# Fitting a minibinder to nitroreductase

Let's begin with a tryptophan. It sits on a helix near the N-terminus of our target, a nitroreductase, and side chains from two helices of a 90-residue minibinder gather around it. None of the binders here has been made or assayed; all structures and binding outcomes are computed.

Here is the target: MAVVDSPVGWVNKHIRNYIESDGAKGHEWRSGVYTLLLTTIGRKSGQPRRTALIYQPYGDAYVIVASYGGSPDHPAWYKNLEANPTVDVQVGADEFTATARTTSGDERAELWKLMNEVWPDYEGYQKKTDREIPVVVLDRV

And here is the starting binder: NLFDADYYNDKELQILVYAIAVVAEKKGFSEEQKDELFFMLQQGAFGDVLKYFDREFSEEVKKAALRLYREFKKDYEKTGKVVSFFGEDD

Predicted starting complex, target first:
């Protein structure tokens, strides 16, 4: 059985289509906007949880943003990777294990700009919340 | 306007977008409409979901979503458990 993170069937079907097509469906969501699948270990249940996220390449690593649309709370997948930074990633057809690390200081500032190049709405999300939206690097193991 | 994120706290917003996702399945949204909703939902951009839904759909569809929202909210108030788009905070 595939991991099911939503009770809504058509939502899970999008994720399954990504997996079954080796990213041919879903990797590029819009022209120039790419997504990856991130699997974290649920910090409460120990079960794998999977979601789709916009990313940018960063050398051999990947960058993602825990914006949660500007919610005052972190998304569950971010809380999960704080508790267990070993995650599984699929980028198109490429599957690997990564170590997640939250960036800070000048590195975060640089990568925040990089992510806004692909999705400028992140600036709007940051304005909606007092939390500093995490910018996460996924380093291949 | 009841499709304004400012009307809702975080939990209510989760319930409403879940109701929207259920209505999308039942009312036969186009694949393009589902793709737009999928991306916004996966990012947690629930305010954007509400704006898109309000703009793109008929009053009949919007009323169906609000009816379902009220049903799910009532269930949440009784049980303390919400069925959210992402499942539990885990």
């Amino acid at each position: 059985m595939a991991v099911v993170d939503s009770p809504v069937g058509w939502v899970n079907k999008h994720i399954r289509n990504y997996i079954e097509s080796d990213g041919a469906k879903g990797h590029e969501w819009r022209s120039g906007v790419y997504t990856l699948l991130l699997t974290t270990i649920g910090r409460k249940s120990g079960q794998p949880r999977r979601t789709a996220l916009i990313y940018q390449p960063y050398g051999d690593a990947y960058v993602i943003v825990a914006s949660y649309g500007g919610s005052p709370d972190h998304p569950a997948w971010y809380k999960n990777l704080e508790a267990n930074p070993t995650v599984d990633v699929q980028v198109g057809a490429d599957e690997f294990t990564a170590t997640a690390r939250t960036t800070s200081g000048d590195e975060r500032a640089e990568l925040w700009k990089l992510m806004n190049e692909v999705w400028p709405d992140y600036e709007g999300y940051q304005k909606k919340t007092d939390r500093e939206i995490p910018v996460v690097v996924l380093d291949r193991v | 306007n009841l499709f304004d994120a400012d009307y809702y706290n975080d939990k209510e917003l989760q319930i409403l977008v879940y109701a929207i996702a259920v209505v999308a399945e039942k009312k036969g949204f186009s694949e393009e409409q589902k793709d737009e909703l999928f991306f916004m939902l996966q990012q947690g951009a629930f305010g954007d979901v509400l704006k898109y839904f309000d703009r793109e759909f008929s009053e009949e569809v919007k009323k169906a979503a609000l009816r379902l929202y009220r049903e799910f909210k009532k269930d949440y108030e009784k049980t303390g458990k919400v069925v959210s788009f992402f499942g539990e905070d885990d």

That tryptophan is the target's Trp10, flanked by the binder's Glu25, Lys34, Leu37, Phe38 and Leu41. The binder's second helix also reaches the target's loops at Trp29 and Gly69, while its acidic tail lies along target Arg43, Lys44 and Arg49. Every substitution is in the binder, and every trial is built on, and compared with, the best design so far.

## The second helix and its surroundings

We start with Gln42Thr, and predicted binding is stronger. On the second helix, glutamine's hydrogen bond to target Thr51 gives way to threonine resting against target Ala52. Binder Gln43 gains a backbone hydrogen bond to target Tyr68, and binder Phe86 moves onto target Val11 and Ile15. A shorter side chain may let the helix settle better. We keep Thr42.

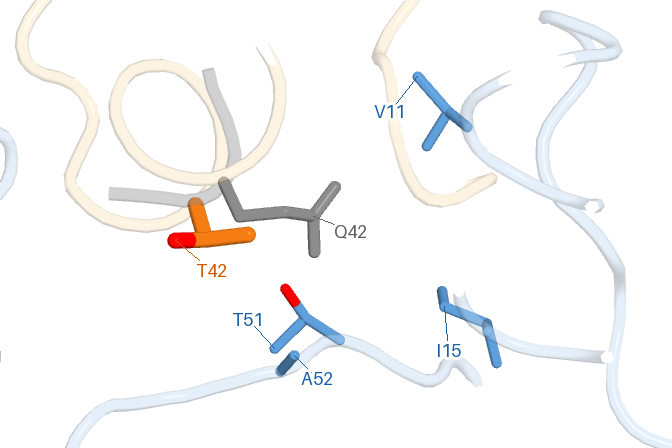
Gln42Thr, with the old side chain in gray, the new one in orange, and target Val11, Ile15, Thr51 and Ala52 in blue. Throughout, dashed lines are the polar contacts of just the one model drawn; only those that persist from model to model count as bonds in the text.

Next, Asp10Leu with Gly87Leu ranks lower. Leu10, on the binder's first helix, meets target Ser71. In the tail, position 87 trades a backbone hydrogen bond to target Arg49 for packing against that residue, Val4 and Pro7, while binder Asp90 loses salt bridges. Perhaps the tail needs glycine's flexibility, though either substitution could be responsible.

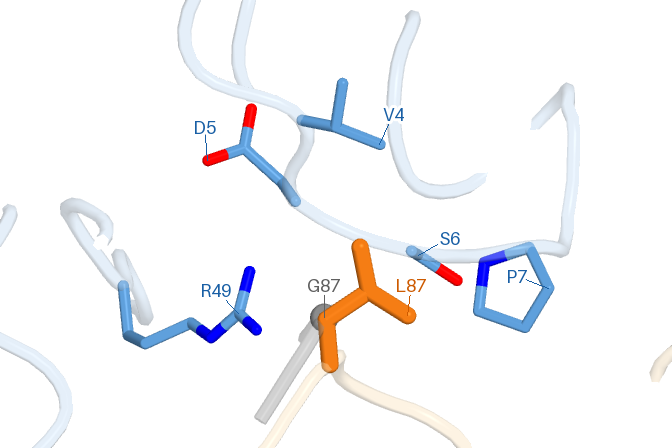
Gly87Leu beside target Val4, Pro7 and Arg49.

With Phe39Ile and Phe46Tyr, computed binding goes up. Binder Phe39, by now lying against target His14, Trp29 and Thr35, becomes an isoleucine among target Trp29, Ile54 and Trp119, a plausible home for a branched hydrophobic side chain. On the third helix, the new tyrosine meets target Tyr68 as phenylalanine did. We cannot divide the credit, and both go forward.

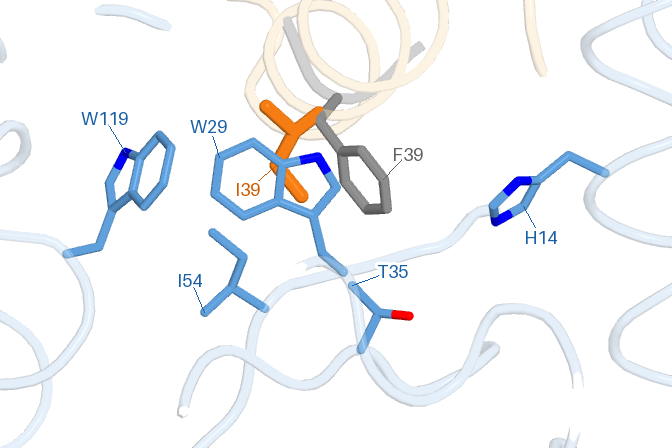
Phe39Ile among target His14, Trp29, Thr35, Ile54 and Trp119.

Now take Gln43Glu, Tyr46Ile and Phe86Leu: the design is less likely to bind, by the model. Glutamate keeps the hydrogen bond to target Tyr122, but the backbone bond to target Tyr68 goes. Ile46 lets go of that same Tyr68, and Leu86 leaves target Val11, Ile15 and Thr51. The aliphatic replacements may lack the reach of the rings.

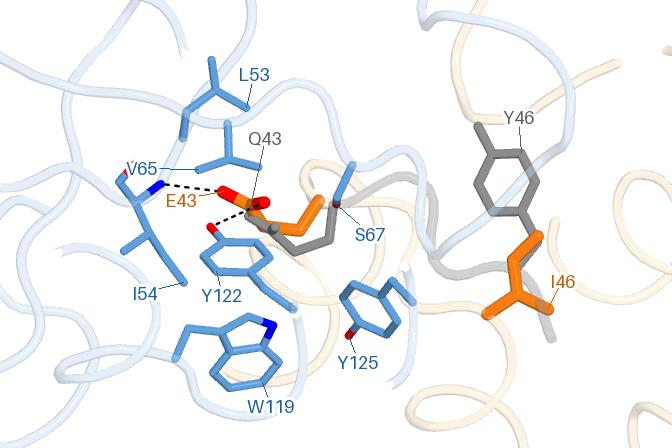
Gln43Glu and Tyr46Ile with target Ile54, Ser67, Tyr122 and Tyr125.

## The tail and the tryptophan patches

Asp90Val, alone, is predicted to be tolerated. The terminal aspartate has hydrogen bonds to target Arg43 and Ser45 and a salt bridge to target Arg49, whereas valine only grazes target Lys44. New contacts elsewhere may compensate, or that exposed polar network may be worth less than it looks. With no gain, Asp90 stays.

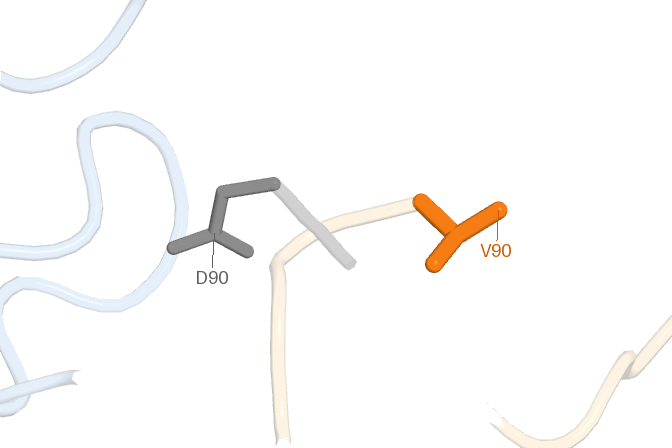
Asp90Val, with the old binder laid onto the new pose and no target residue near enough to draw.

For Lys34Gln, Leu41Gln and Phe86His together, predicted binding is much weaker. Gln34 still touches target Trp10, but Gln41 loses it, and His86 gives up target Val11 and Ile15. The likely cost is putting polar groups where nonpolar surfaces had met, although no single substitution is isolated.

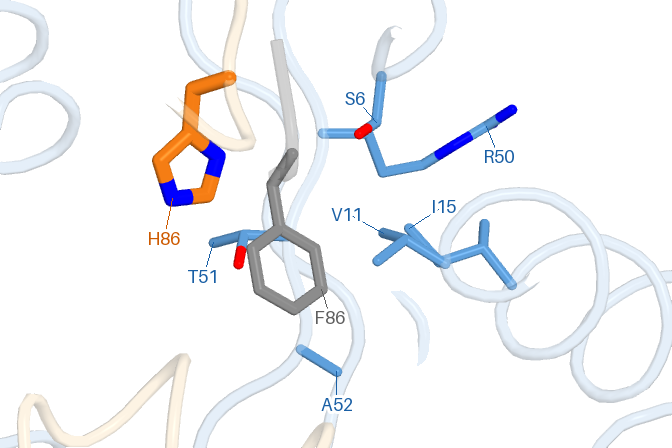
Phe86His near target Val11, Ile15, Arg50 and Thr51.

The trial with Glu25Asn, Lys34Met and Asp35Trp ranks far lower. Binder positions 25 and 34 both stay against target Trp10. Position 35 exchanges its backbone hydrogen bond to target Trp29 for a large ring against target His14, Gly26 and Trp29. Crowding is possible, but the contacts do not clearly explain so large a drop.

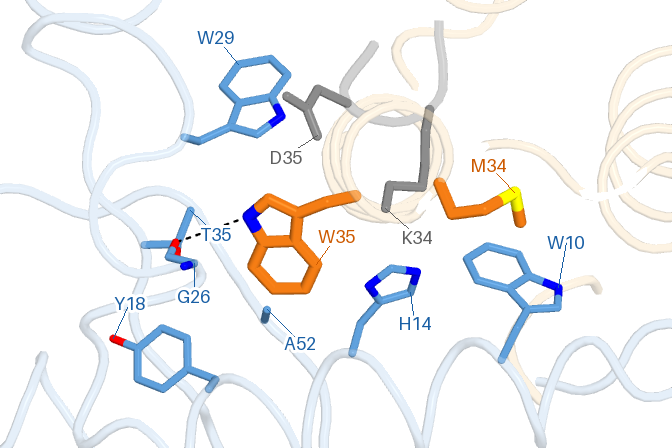
Asp35Trp and Lys34Met with target Trp10, His14, Gly26 and Trp29.

Ile39Gly, by itself, is predicted to be damaging. Isoleucine fills the space between target Trp29, Ile54 and Trp119, and glycine leaves only a faint touch on Trp29. Here we can assign the loss to one position. It probably reflects the missing hydrophobic packing, perhaps along with glycine's tendency to loosen a helix.

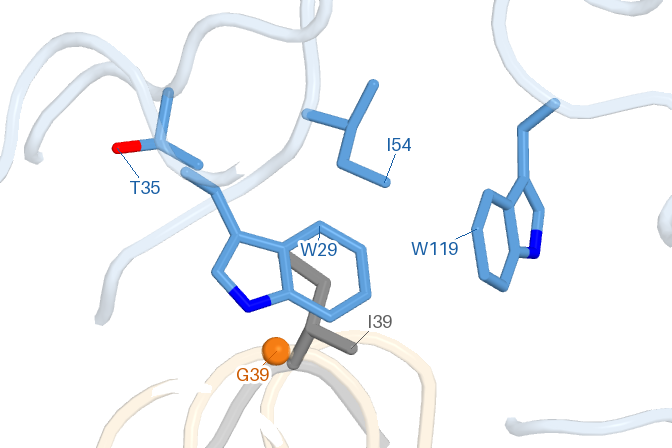
Ile39Gly with target Trp29, Thr35, Ile54 and Trp119.

Back in the tail, Phe85Tyr, Phe86Gln and Asp89Met send computed binding sharply down. Tyr85 retains a backbone hydrogen bond to target Ser6 but leaves target Val8, and Gln86 loses target Val11 and Ile15. Position 89 is peripheral before and after. Uncovering that nonpolar patch is a reasonable explanation.

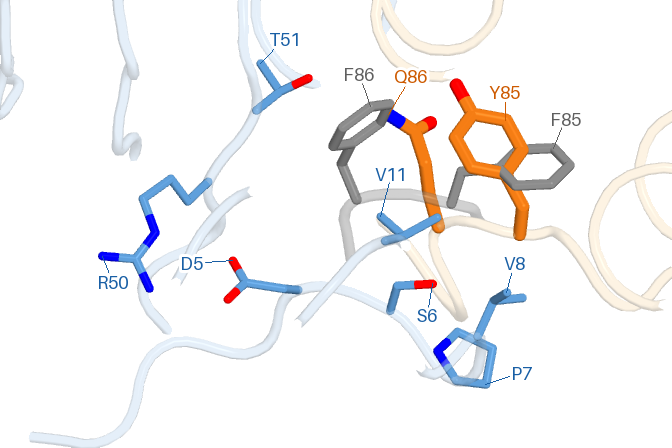
Phe86Gln and Phe85Tyr beside target Ser6, Val8, Val11 and Thr51.

Ala21Leu with Asp90Trp is far less likely to bind, by the model. On the first helix, leucine meets target Trp10 where alanine made a backbone hydrogen bond. Trp90 leans on target Arg49 without the old polar network. The whole binder shifts, and its Leu37 and Phe38 come off Trp10, suggesting that the added bulk is hard to accommodate.

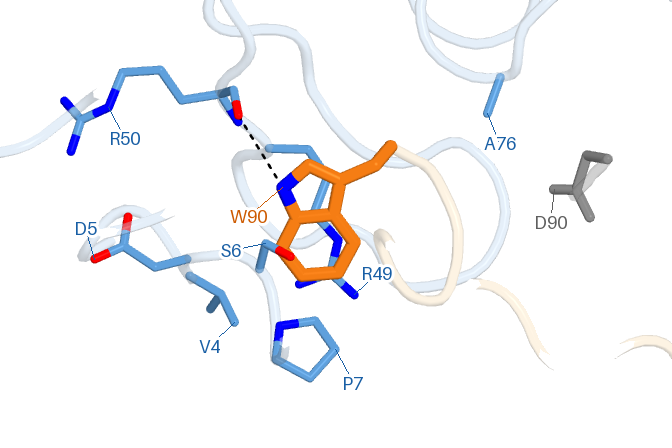
Asp90Trp, with the old binder laid onto the new pose, near target Val4, Pro7, Arg49 and Arg50.

Combine Glu25Met, Thr42Asp and Asp90Asn, and the design ranks much lower. The old residues touch target Trp10, Ala52 and the Lys44 loop, respectively. The variant cannot be placed reliably, so we have no new contacts to read. A charge beside nonpolar Ala52 could be costly, but that is conjecture.

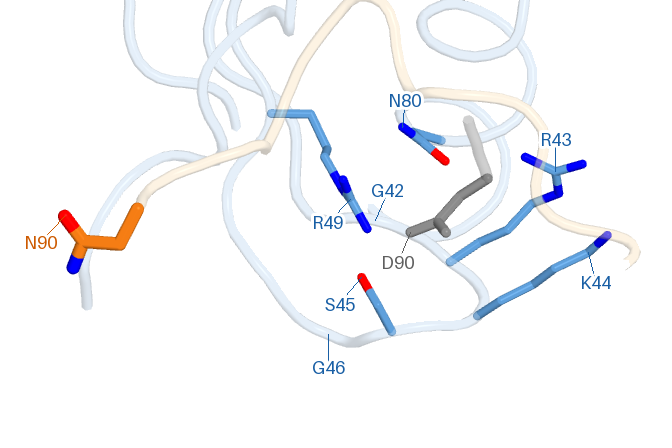
Asp90Asn, with the variant laid onto the earlier design's pose, beside target Arg43, Lys44, Ser45 and Arg49.

Phe38Gln and Asp90Pro are predicted to be severely damaging. The ring at 38 lies against target Trp10, His14 and Ala52; glutamine instead hydrogen-bonds to the target backbone at Val11, Lys13 and His14. Proline loses the salt bridge to target Arg49, and the binder moves. Since valine is tolerated at 90, I suspect the lost ring, though proline may carry its own cost.

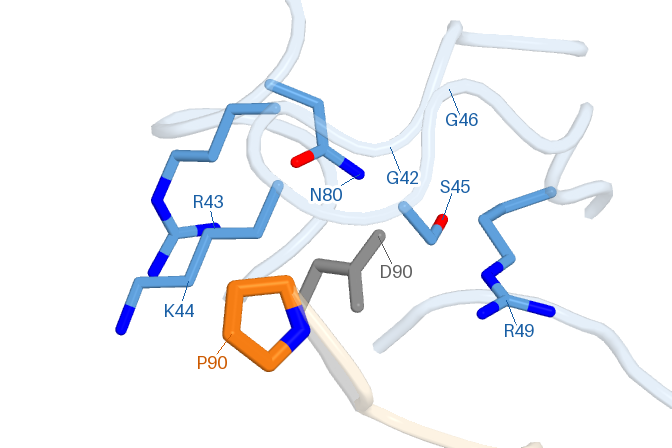
Asp90Pro with target Lys44, Ser45 and Arg49.

## The rim and the hydrophobic center

Lys27Phe leaves computed binding about level. Neither side chain at this first-helix position makes lasting contact with the target, which fits the indifference to such different chemistry. The best design so far is unchanged.

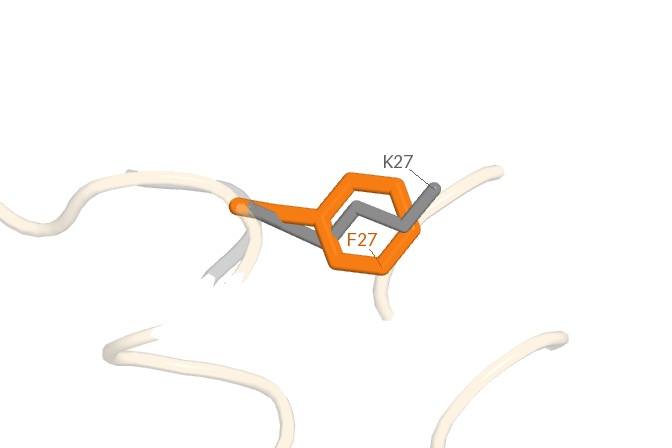
Lys27Phe, with no target residue close enough to show.

Tyr18His ranks about the same, and is not adopted here. Tyrosine, on the first helix, rests against target Val8, while the smaller histidine just brushes it. Binder Gly87 also loses its backbone hydrogen bond to target Arg49. Neither contact appears essential.

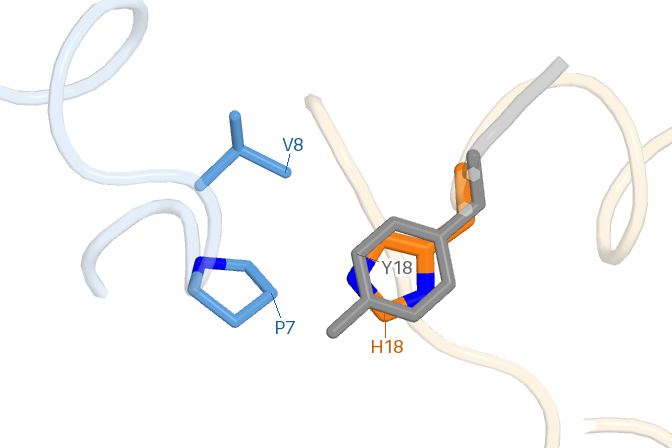
Tyr18His beside target Pro7 and Val8.

With Phe38Tyr and Ile39Phe, predicted binding is far weaker. Tyr38 leaves target Trp10 and Ala52 for Val11 and Trp29, keeping His14. Phe39 reaches all of isoleucine's partners plus target Arg30, so touching those residues is no guarantee. Enlarging both neighbors may spoil the fit of the second helix.

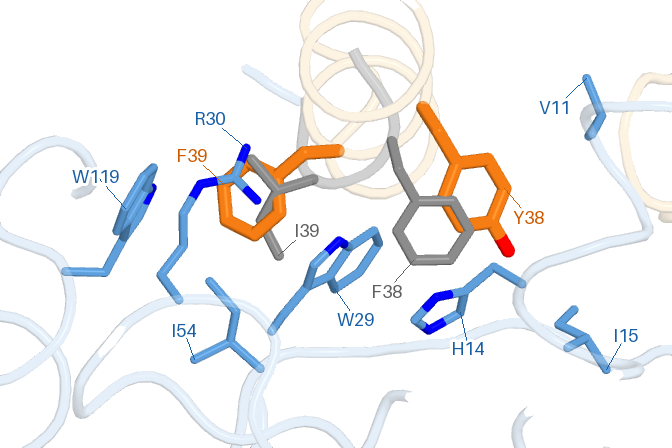
Phe38Tyr and Ile39Phe among target Val11, His14, Trp29, Arg30, Ile54 and Trp119.

Val61Thr is about as likely to bind, by the model. This fourth-helix position has no stable target partner in either form. Elsewhere, binder Asp89 gains a hydrogen bond to target Arg49, and binder Asp48 loses one to target Tyr125. We stay with valine.

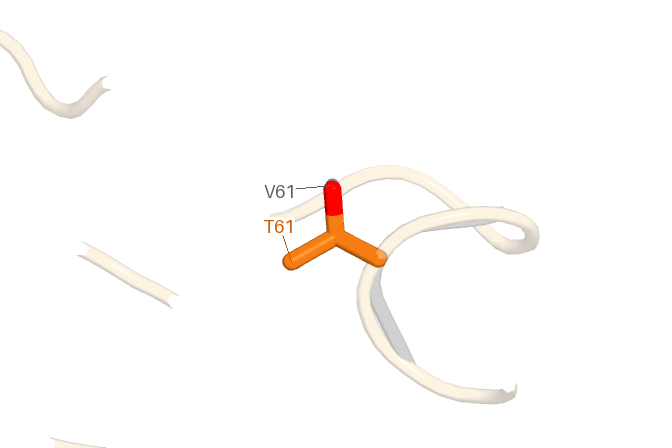
Val61Thr, with no target residue within drawing range.

Now Gln14Arg, Tyr18His and Lys27Phe come together, and the design ranks higher. Unlike glutamine, Arg14 just reaches target Tyr68; His18 loosens contact with target Val8, and Phe27 stays off the interface. The latter two were neutral alone, which points to the arginine or to a combined effect along the first helix. These faint contacts do not explain the gain. All three are carried forward.

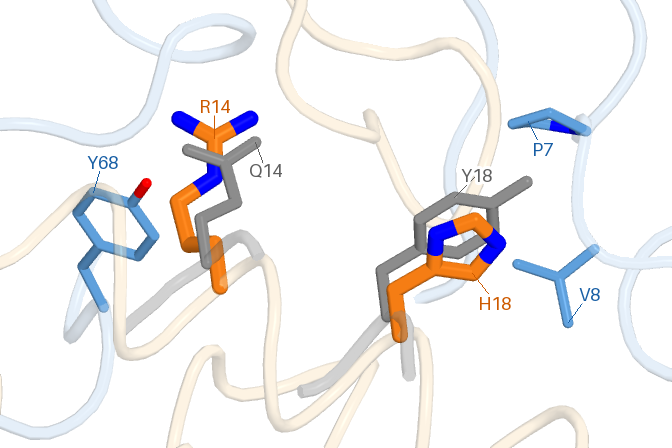
Tyr18His and Gln14Arg with target Pro7, Val8 and Tyr68.

For Phe29Tyr with Glu36Ala, computed binding goes down. The binder's loop residue 29 touches target Trp10 with either ring. Alanine, however, gives up glutamate's packing and salt bridge with target Arg30. That lost charge pair is the more obvious suspect, although it is not tested alone.

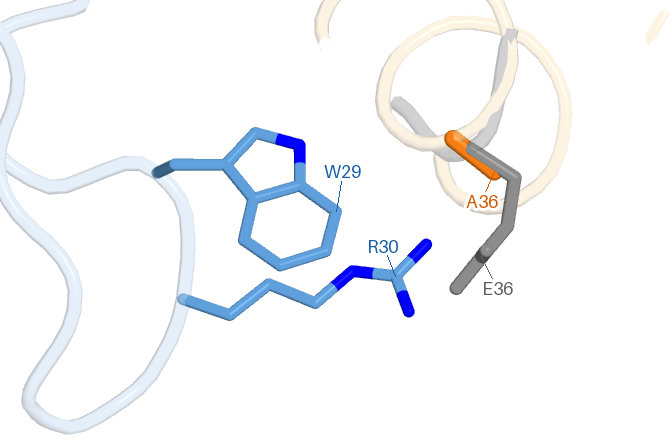
Glu36Ala beside target Trp29 and Arg30.

Asp35Ala, Tyr46Ala and Glu88Ile are predicted to be highly damaging. Ala35 preserves the backbone hydrogen bond to target Trp29, but Ala46 loses target Tyr68. Ile88 settles against target Arg49, which glutamate only skimmed, while binder Phe86 leaves target Val11 and Ile15. The lost aromatic contacts may outweigh what is gained.

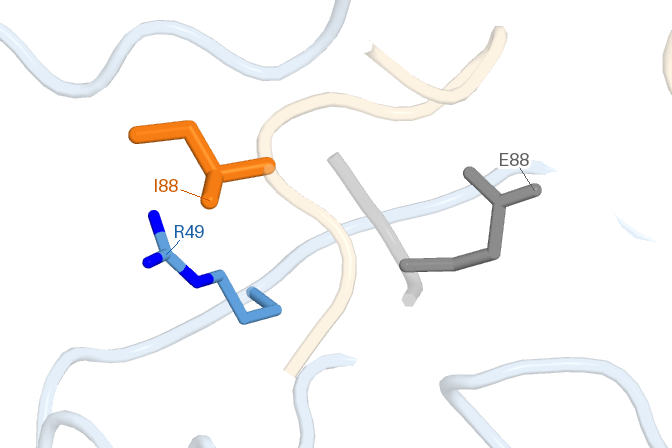
Glu88Ile, with the old binder laid onto the new pose, next to target Arg49.

## The whole interface

The overall best design carries Gln14Arg, Tyr18His, Lys27Phe, Phe39Ile, Gln42Thr and Phe46Tyr. It ranks far higher than the start, and its interface is predicted with confidence.

Here is its sequence: NLFDADYYNDKELRILVHAIAVVAEKFGFSEEQKDELFIMLTQGAYGDVLKYFDREFSEEVKKAALRLYREFKKDYEKTGKVVSFFGEDD

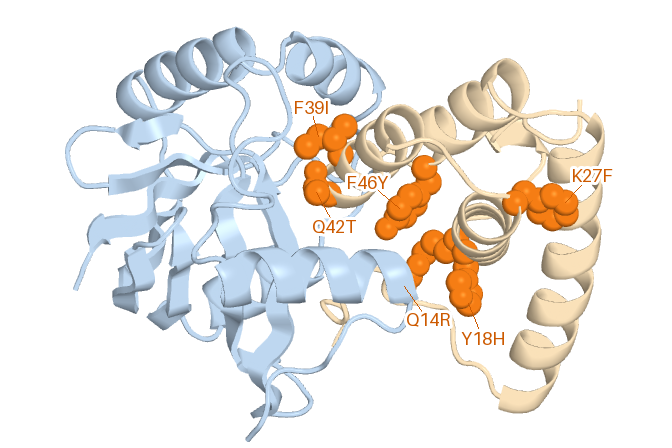
The final complex, with the target in pale blue, the binder in pale orange, and side chains that differ from the start as orange spheres.

So what does this target want? The predictions favor a largely hydrophobic second helix, with binder Leu37, Phe38 and Leu41 around target Trp10. The clearest evidence, from single substitutions, favors compact threonine over glutamine at 42, beside target Ala52, and isoleucine over glycine at 39, among target Trp29, Ile54 and Trp119.

More tentatively, from combined substitutions, they favor an aromatic ring at binder position 46 against target Tyr68, and phenylalanine at 86 over target Val11 and Ile15. They also favor binder Glu36 paired with target Arg30, and neutral Gln43 hydrogen-bonded to the target's Tyr122 and Tyr68 loop. Arginine at binder position 14 may help, while positions 18, 27, 61 and 90 each tolerate the one substitution tried alone there.

The predictions argue against polar replacements at the hydrophobic contacts, and cast suspicion on a charge at binder position 42 and on added bulk at 21, 35 or 87. Above all, they favor side chains that fit while leaving the existing hydrophobic contacts in place.